Side-chain replacements in a minibinder against a Eubacteriales protein

The starting design was a 75-residue minibinder modelled against a pyridoxamine 5'-phosphate oxidase N-terminal domain-containing protein from Eubacteriales.

Target sequence: MEIRNSYEKAIQLINSSNTLALSAIDEYGYPKIYAMEKVVSEDLNKIIFITKRDSNKVRLLNINNKCCVELHTEDDSVCLKGNIEIQEDDETKRKILPSQYVERLERSGMQRYCVLIFTTITVDLYIDGEFDHT

Starting design: MKRYIVIVVLRDRKTGEIVAGVRKEVDNLDDLDDYSYDSSLAGLLDLKNPNLISRVFSDPEGKYVVELYVKELES

The two are predicted to dock like this:
Amino acid sequence: MEIRNSYEKAIQLINSSNTLALSAIDEYGYPKIYAMEKVVSEDLNKIIFITKRDSNKVRLLNINNKCCVELHTEDDSVCLKGNIEIQEDDETKRKILPSQYVERLERSGMQRYCVLIFTTITVDLYIDGEFDHT
Amino acid sequence: MKRYIVIVVLRDRKTGEIVAGVRKEVDNLDDLDDYSYDSSLAGLLDLKNPNLISRVFSDPEGKYVVELYVKELES
Repeated sequence: MEIRNSYEKAIQLINSSNTLALSAIDEYGYPKIYAMEKVVSEDLNKIIFITKRDSNKVRLLNINNKCCVELHTEDDSVCLKGNIEIQEDDETKRKILPSQYVERLERSGMQRYCVLIFTTITVDLYIDGEFDHT
Repeated sequence: MKRYIVIVVLRDRKTGEIVAGVRKEVDNLDDLDDYSYDSSLAGLLDLKNPNLISRVFSDPEGKYVVELYVKELES
């Protein structure tokens, strides 16, 4: 019963933020954290990002697709552990992205960007003083 | 014109001390891509003024806690 309330608040926190943290693991075992513009989220299950194809973050994610997506406020935290799928096909990217992002990428060069599809495996929440996890 | 201040803090998990960090002013968030932690910044980062957007409390494989602070300029 109480699990639905914490998940609903976590969804609300994710929906209300334009920026999420994405953590990947580099060759030396250190976390590399990136501020990422959130394109779209489906509750806590799936989050879409865009980034430049030739970026270091894409290189790291090609080596190890395990990552975390996180958001913290002063009192609450949402931590999503999961995997990244990197989508480079232009037609598939056009189908995935909302139209305003398609227009933005067409102006800049669609082939310069890839779509990152984050799929959540584990949810860890600290909301209203309570830990919750799956 | 810069739109963001981004601060990344690398914090020792056991001691809680900041051991290194990065401070960048960028137009787009994608511009912060290939960065290296700078240990000389460990005591010099001003964390009072940026809005905390995200904080990563754990890295199950790592020695460190990583914190991300972002301030949007000219919102």

Binder strand residues Val8, Val56, Val66 and Leu68 gathered around target Ile33, while a binder loop carrying Leu29, Asp30, Asp33 and Tyr35 added packing, hydrogen bonds and a salt bridge. All structures and binding outcomes here were computed predictions; none was measured. Each variant was compared with its parent, the best design up to that point.

1. Y35A shortened a binder loop tyrosine that lay against target Lys32 and Tyr34 and hydrogen-bonded to the Ile33 backbone. The variant ranked worse and could not be placed reliably. Alanine probably gave up both the ring's packing and the hydroxyl's bond.

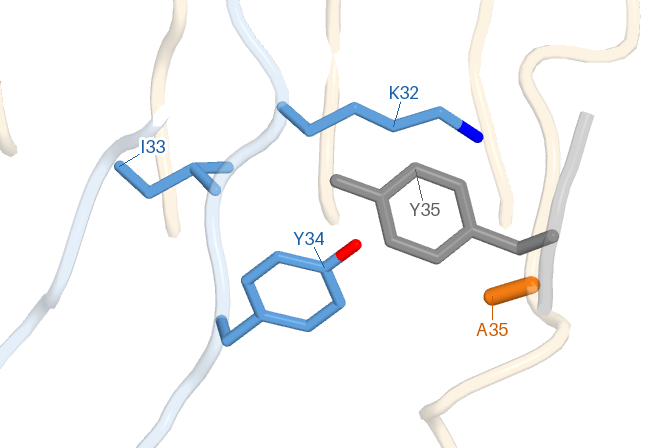
Y35A near target Lys32, Ile33 and Tyr34, with the old side chain gray, the new one orange and target residues blue. These views use one predicted model apiece and draw its polar contacts as dashes; the text counts only contacts that most of the models share.

2. V56L lengthened a side chain in binder strand 3 that rested on target Ile33. Predicted binding was greatly impaired. No dependable arrangement emerged, but leucine may have fitted this space less well than the compact, strand-favoring valine.

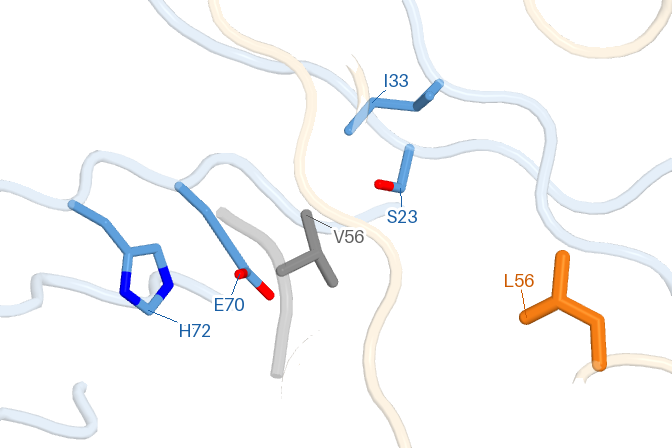
V56L, laid onto the parent's pose, with target Ser23, Ile33, Glu70 and His72.

3. Y35H put a different ring where the binder's tyrosine met target Lys32, Ile33 and Tyr34. It ranked worse, with uncertain placement. Taken with Y35A, this suggested that tyrosine's size or hydroxyl mattered.

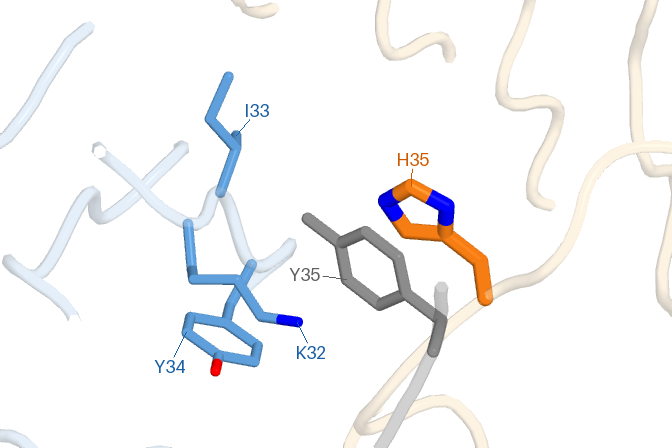
Y35H beside target Lys32, Ile33 and Tyr34.

4. R55S and F57D altered binder strand 3, where Arg55 leaned on target His72 and Phe57 had no consistent partner. The ranking hardly moved. Ser55 only grazed target Glu70, and Asp57 target Lys81, while binder Val56 gained contact with target Ser23. Neither original side chain seemed essential.

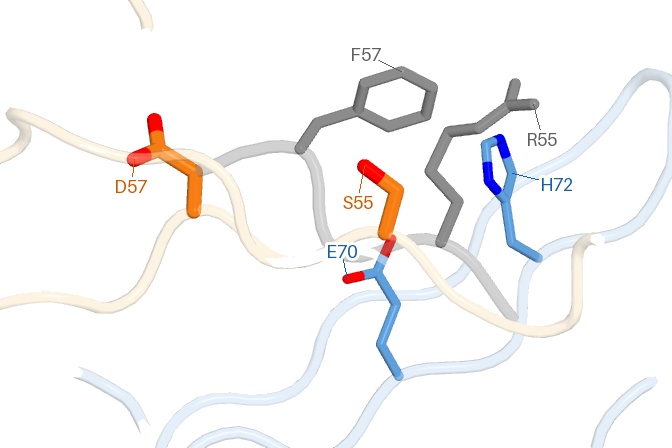
R55S and F57D with target Glu70 and His72.

5. D31W and Y64L replaced a binder loop aspartate that brushed target Lys52 and a strand 4 tyrosine without lasting target contact. The pair ranked far worse and yielded no trustworthy complex. Either added bulk in the loop or a disturbed binder fold could have been responsible.

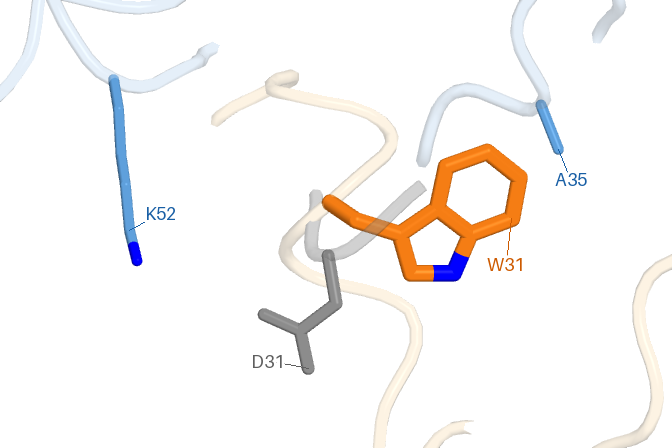
D31W, laid onto the parent's pose, with target Ala35 and Lys52.

6. Y37R introduced a positive charge at a binder loop position with no regular target partner. It was predicted to impair binding, and placement was unreliable. The contacts did not explain this.

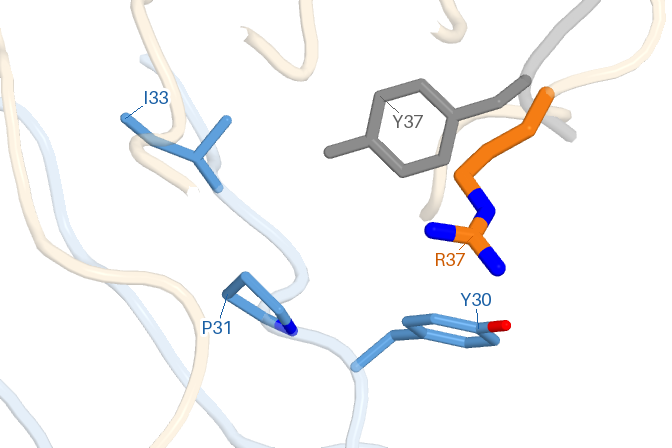
Y37R, laid onto the parent's pose, with target Tyr30, Pro31 and Ile33.

7. Y37F removed only the hydroxyl from that same unpartnered tyrosine. This variant ranked level with the parent. Phe37 likewise formed no lasting contact, though binder Asp30 gained a salt bridge to target Lys57. Given Y37R, the ring perhaps supported the binder's own loop.

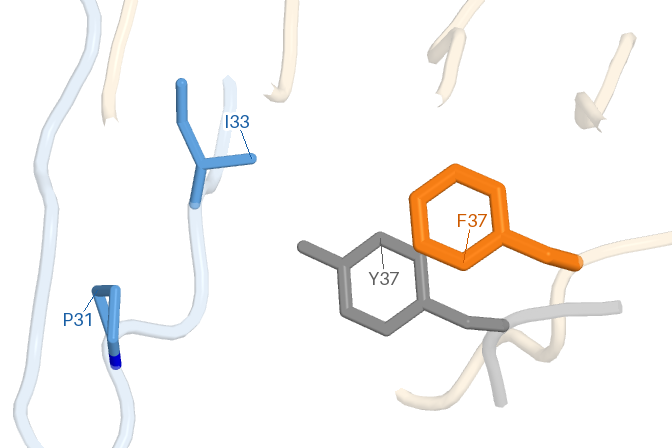
Y37F near target Pro31 and Ile33.

8. L68E put an acid in binder strand 4, where leucine nestled against target Ala21, Ile33 and Ala35. It ranked far worse, with no reliable placement. Burying a carboxylate against this nonpolar patch would probably strip away its water without supplying a partner.

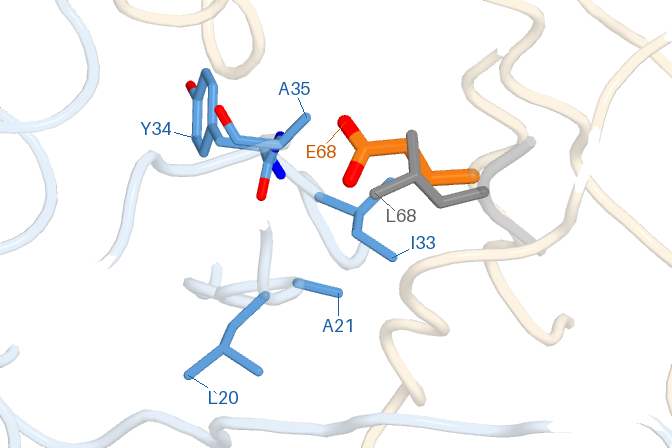
L68E, laid onto the parent's pose, with target Ala21, Ile33 and Ala35.

9. V66F enlarged another binder strand 4 residue touching target Ile33. Predicted binding was essentially unchanged. Phe66 kept that contact, while binder Tyr35 lost its packing and backbone hydrogen bond with target Lys32. There appeared to be room for a ring, but no net benefit.

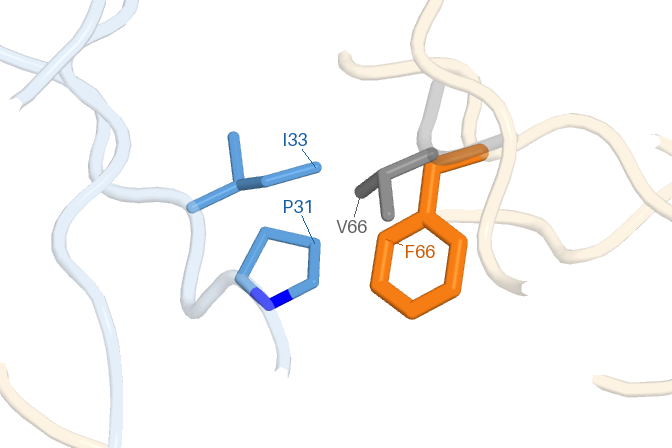
V66F beside target Pro31 and Ile33.

10. D30N neutralized a binder loop aspartate hydrogen-bonded to target Thr51. The ranking stayed about the same. Asn30 lay against target Met36 and Glu37, bonded to the Glu37 and Ile50 backbones, and used its own backbone to bond to target Thr51 and Lys57. Binder Tyr35 lost packing with target Lys32. The charge seemed dispensable when other hydrogen bonds could form.

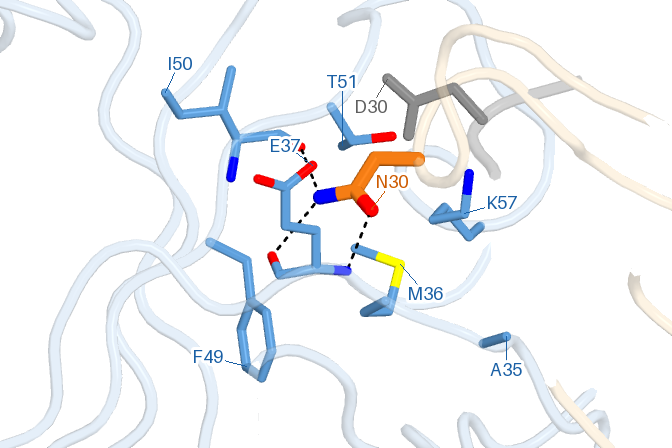
D30N among target Met36, Glu37, Ile50, Thr51 and Lys57.

11. V66R exchanged the binder valine on target Ile33 for a long, positive side chain. It ranked worse, and its position on the target was unresolved. Since phenylalanine was tolerated, charge or reach was a likelier cause than bulk alone.

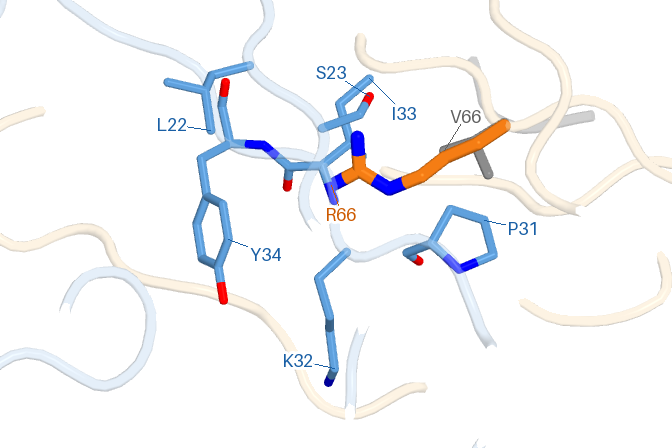
V66R, laid onto the parent's pose, with target Pro31, Lys32 and Ile33.

12. Y35L and R55P replaced the binder tyrosine spanning target Lys32 to Tyr34 and the arginine on target His72. Together they were predicted to impair binding, leaving no dependable model. Losing the tyrosine may have sufficed, though proline, lacking a backbone NH, could also have disrupted strand 3.

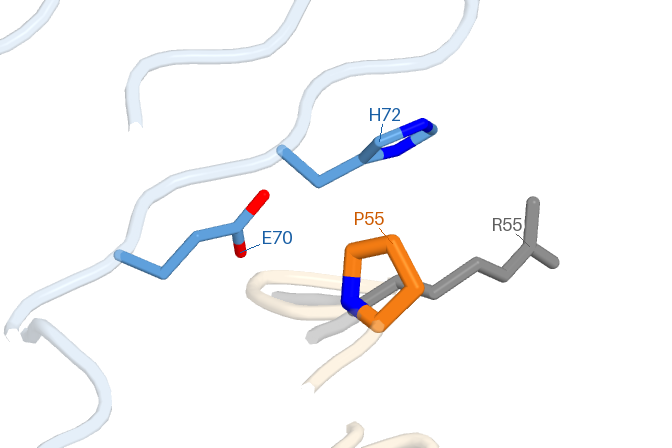
R55P with target Glu70 and His72.

13. V8W placed a large ring in binder strand 1, where valine touched target Ile33. There was little change in rank. Trp8 retained the contact and hydrogen-bonded to that residue's backbone, while binder Asp33 lost packing with target Asn56. Gain and loss may have cancelled.

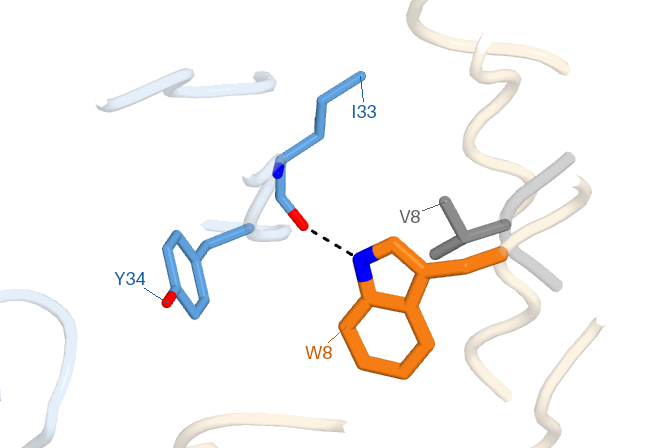
V8W beside target Ile33 and Tyr34.

14. V66Q put a neutral amide in place of the binder valine on target Ile33. It ranked better and became the parent. Gln66 still met that isoleucine, and binder Asp31, Val56 and Pro60 gained contacts with target Tyr113, Pro31 and Tyr30, respectively, although binder Tyr35 lost its hold on target Lys32. The benefit may have come from a shift in how the binder sat.

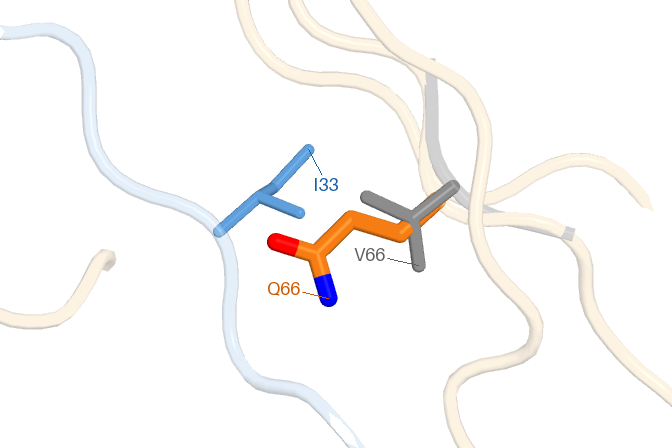
V66Q with target Ile33, the old binder laid onto the new pose.

15. D31E and I53R changed a binder loop aspartate, now hydrogen-bonded to target Tyr113, and a strand 3 isoleucine on target Ala21. The variant ranked on a par with its parent. Glu31 had no stable partner, and Arg53 lay on target His72. Binder Tyr4 and Leu52 reached target Thr19, and binder Asn28 bonded to target Arg104, while binder Asp30 lost both favorable and repulsive contacts. These trades apparently balanced, and neither replacement was kept.

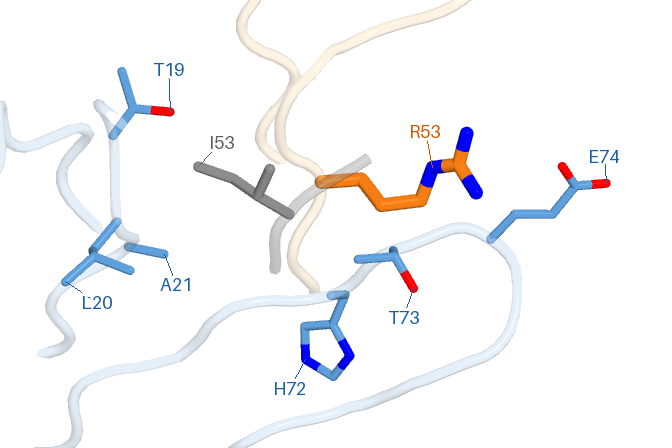
I53R near target Thr19, Ala21 and His72.

16. S54G removed a side chain in binder strand 3 that hydrogen-bonded to target Glu70. This was predicted to improve binding and was carried forward. Gly54 only skimmed the target, but binder Ile53 gained packing with target Thr19 and Leu20 and a backbone-to-backbone hydrogen bond with His72. Binder Asp33 lost its salt bridge to target Lys57. Glycine plausibly let the strands approach more closely.

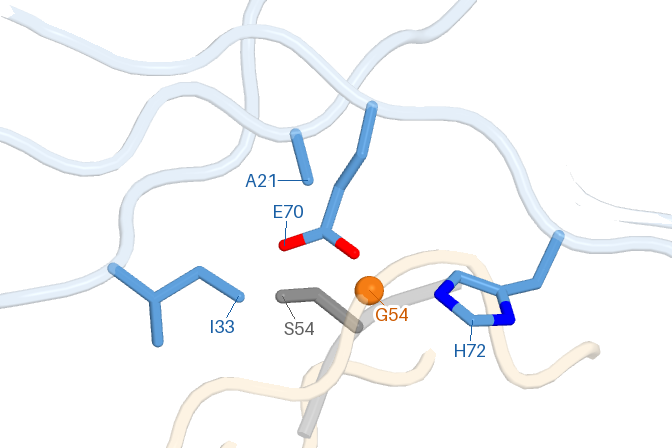
S54G with target Ala21, Ile33, Glu70 and His72.

17. N28D and S58A altered binder loops, where Asn28 hydrogen-bonded to target Arg104 and Ser58 brushed target Tyr30. The pair ranked better and was kept. Asp28 and Ala58 made only light contact with target Lys52 and Tyr30, respectively. Binder Asp31 and Asp33 gained salt bridges to target Lys52 and Lys57. Binder Asp30 traded contacts with target Ile50 and Lys52 for a bond to Thr51 and escaped the like charge of target Glu37. The acidic loop probably settled more favorably, though neither replacement could be credited alone.

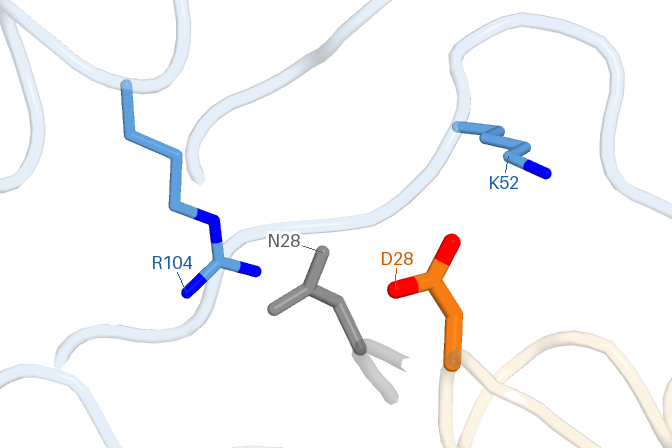
N28D with target Lys52 and Arg104.

The best design combined V66Q, S54G, N28D and S58A. It ranked far better than the start, and its interface was predicted with confidence.

Final design: MKRYIVIVVLRDRKTGEIVAGVRKEVDDLDDLDDYSYDSSLAGLLDLKNPNLIGRVFADPEGKYVQELYVKELES

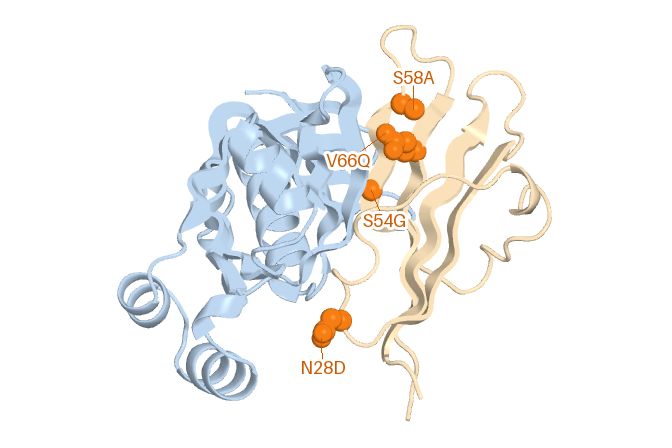
The final complex, with the target pale blue, the binder pale orange and side chains differing from the start as orange spheres.

The predictions favored nonpolar cover for target Ile33 and its neighbors, supplied by binder Val56 and Leu68, with tyrosine at binder position 35. Glutamine was the best residue tried at binder position 66, and in the final model it also bonded to the target Pro31 backbone. Glycine at binder position 54 accompanied backbone pairing with target His72. In the binder loop, a hydrogen-bonding residue at 30 suited target Thr51, and aspartates at 31 and 33 complemented target Lys52 and Lys57.

On the binder, the predictions disfavored an acid at 68, leucine at 56, arginine at 37 or 66, smaller residues at 35, and D31W combined with Y64L. Larger rings at 8 or 66 were tolerated but brought no predicted gain in binding.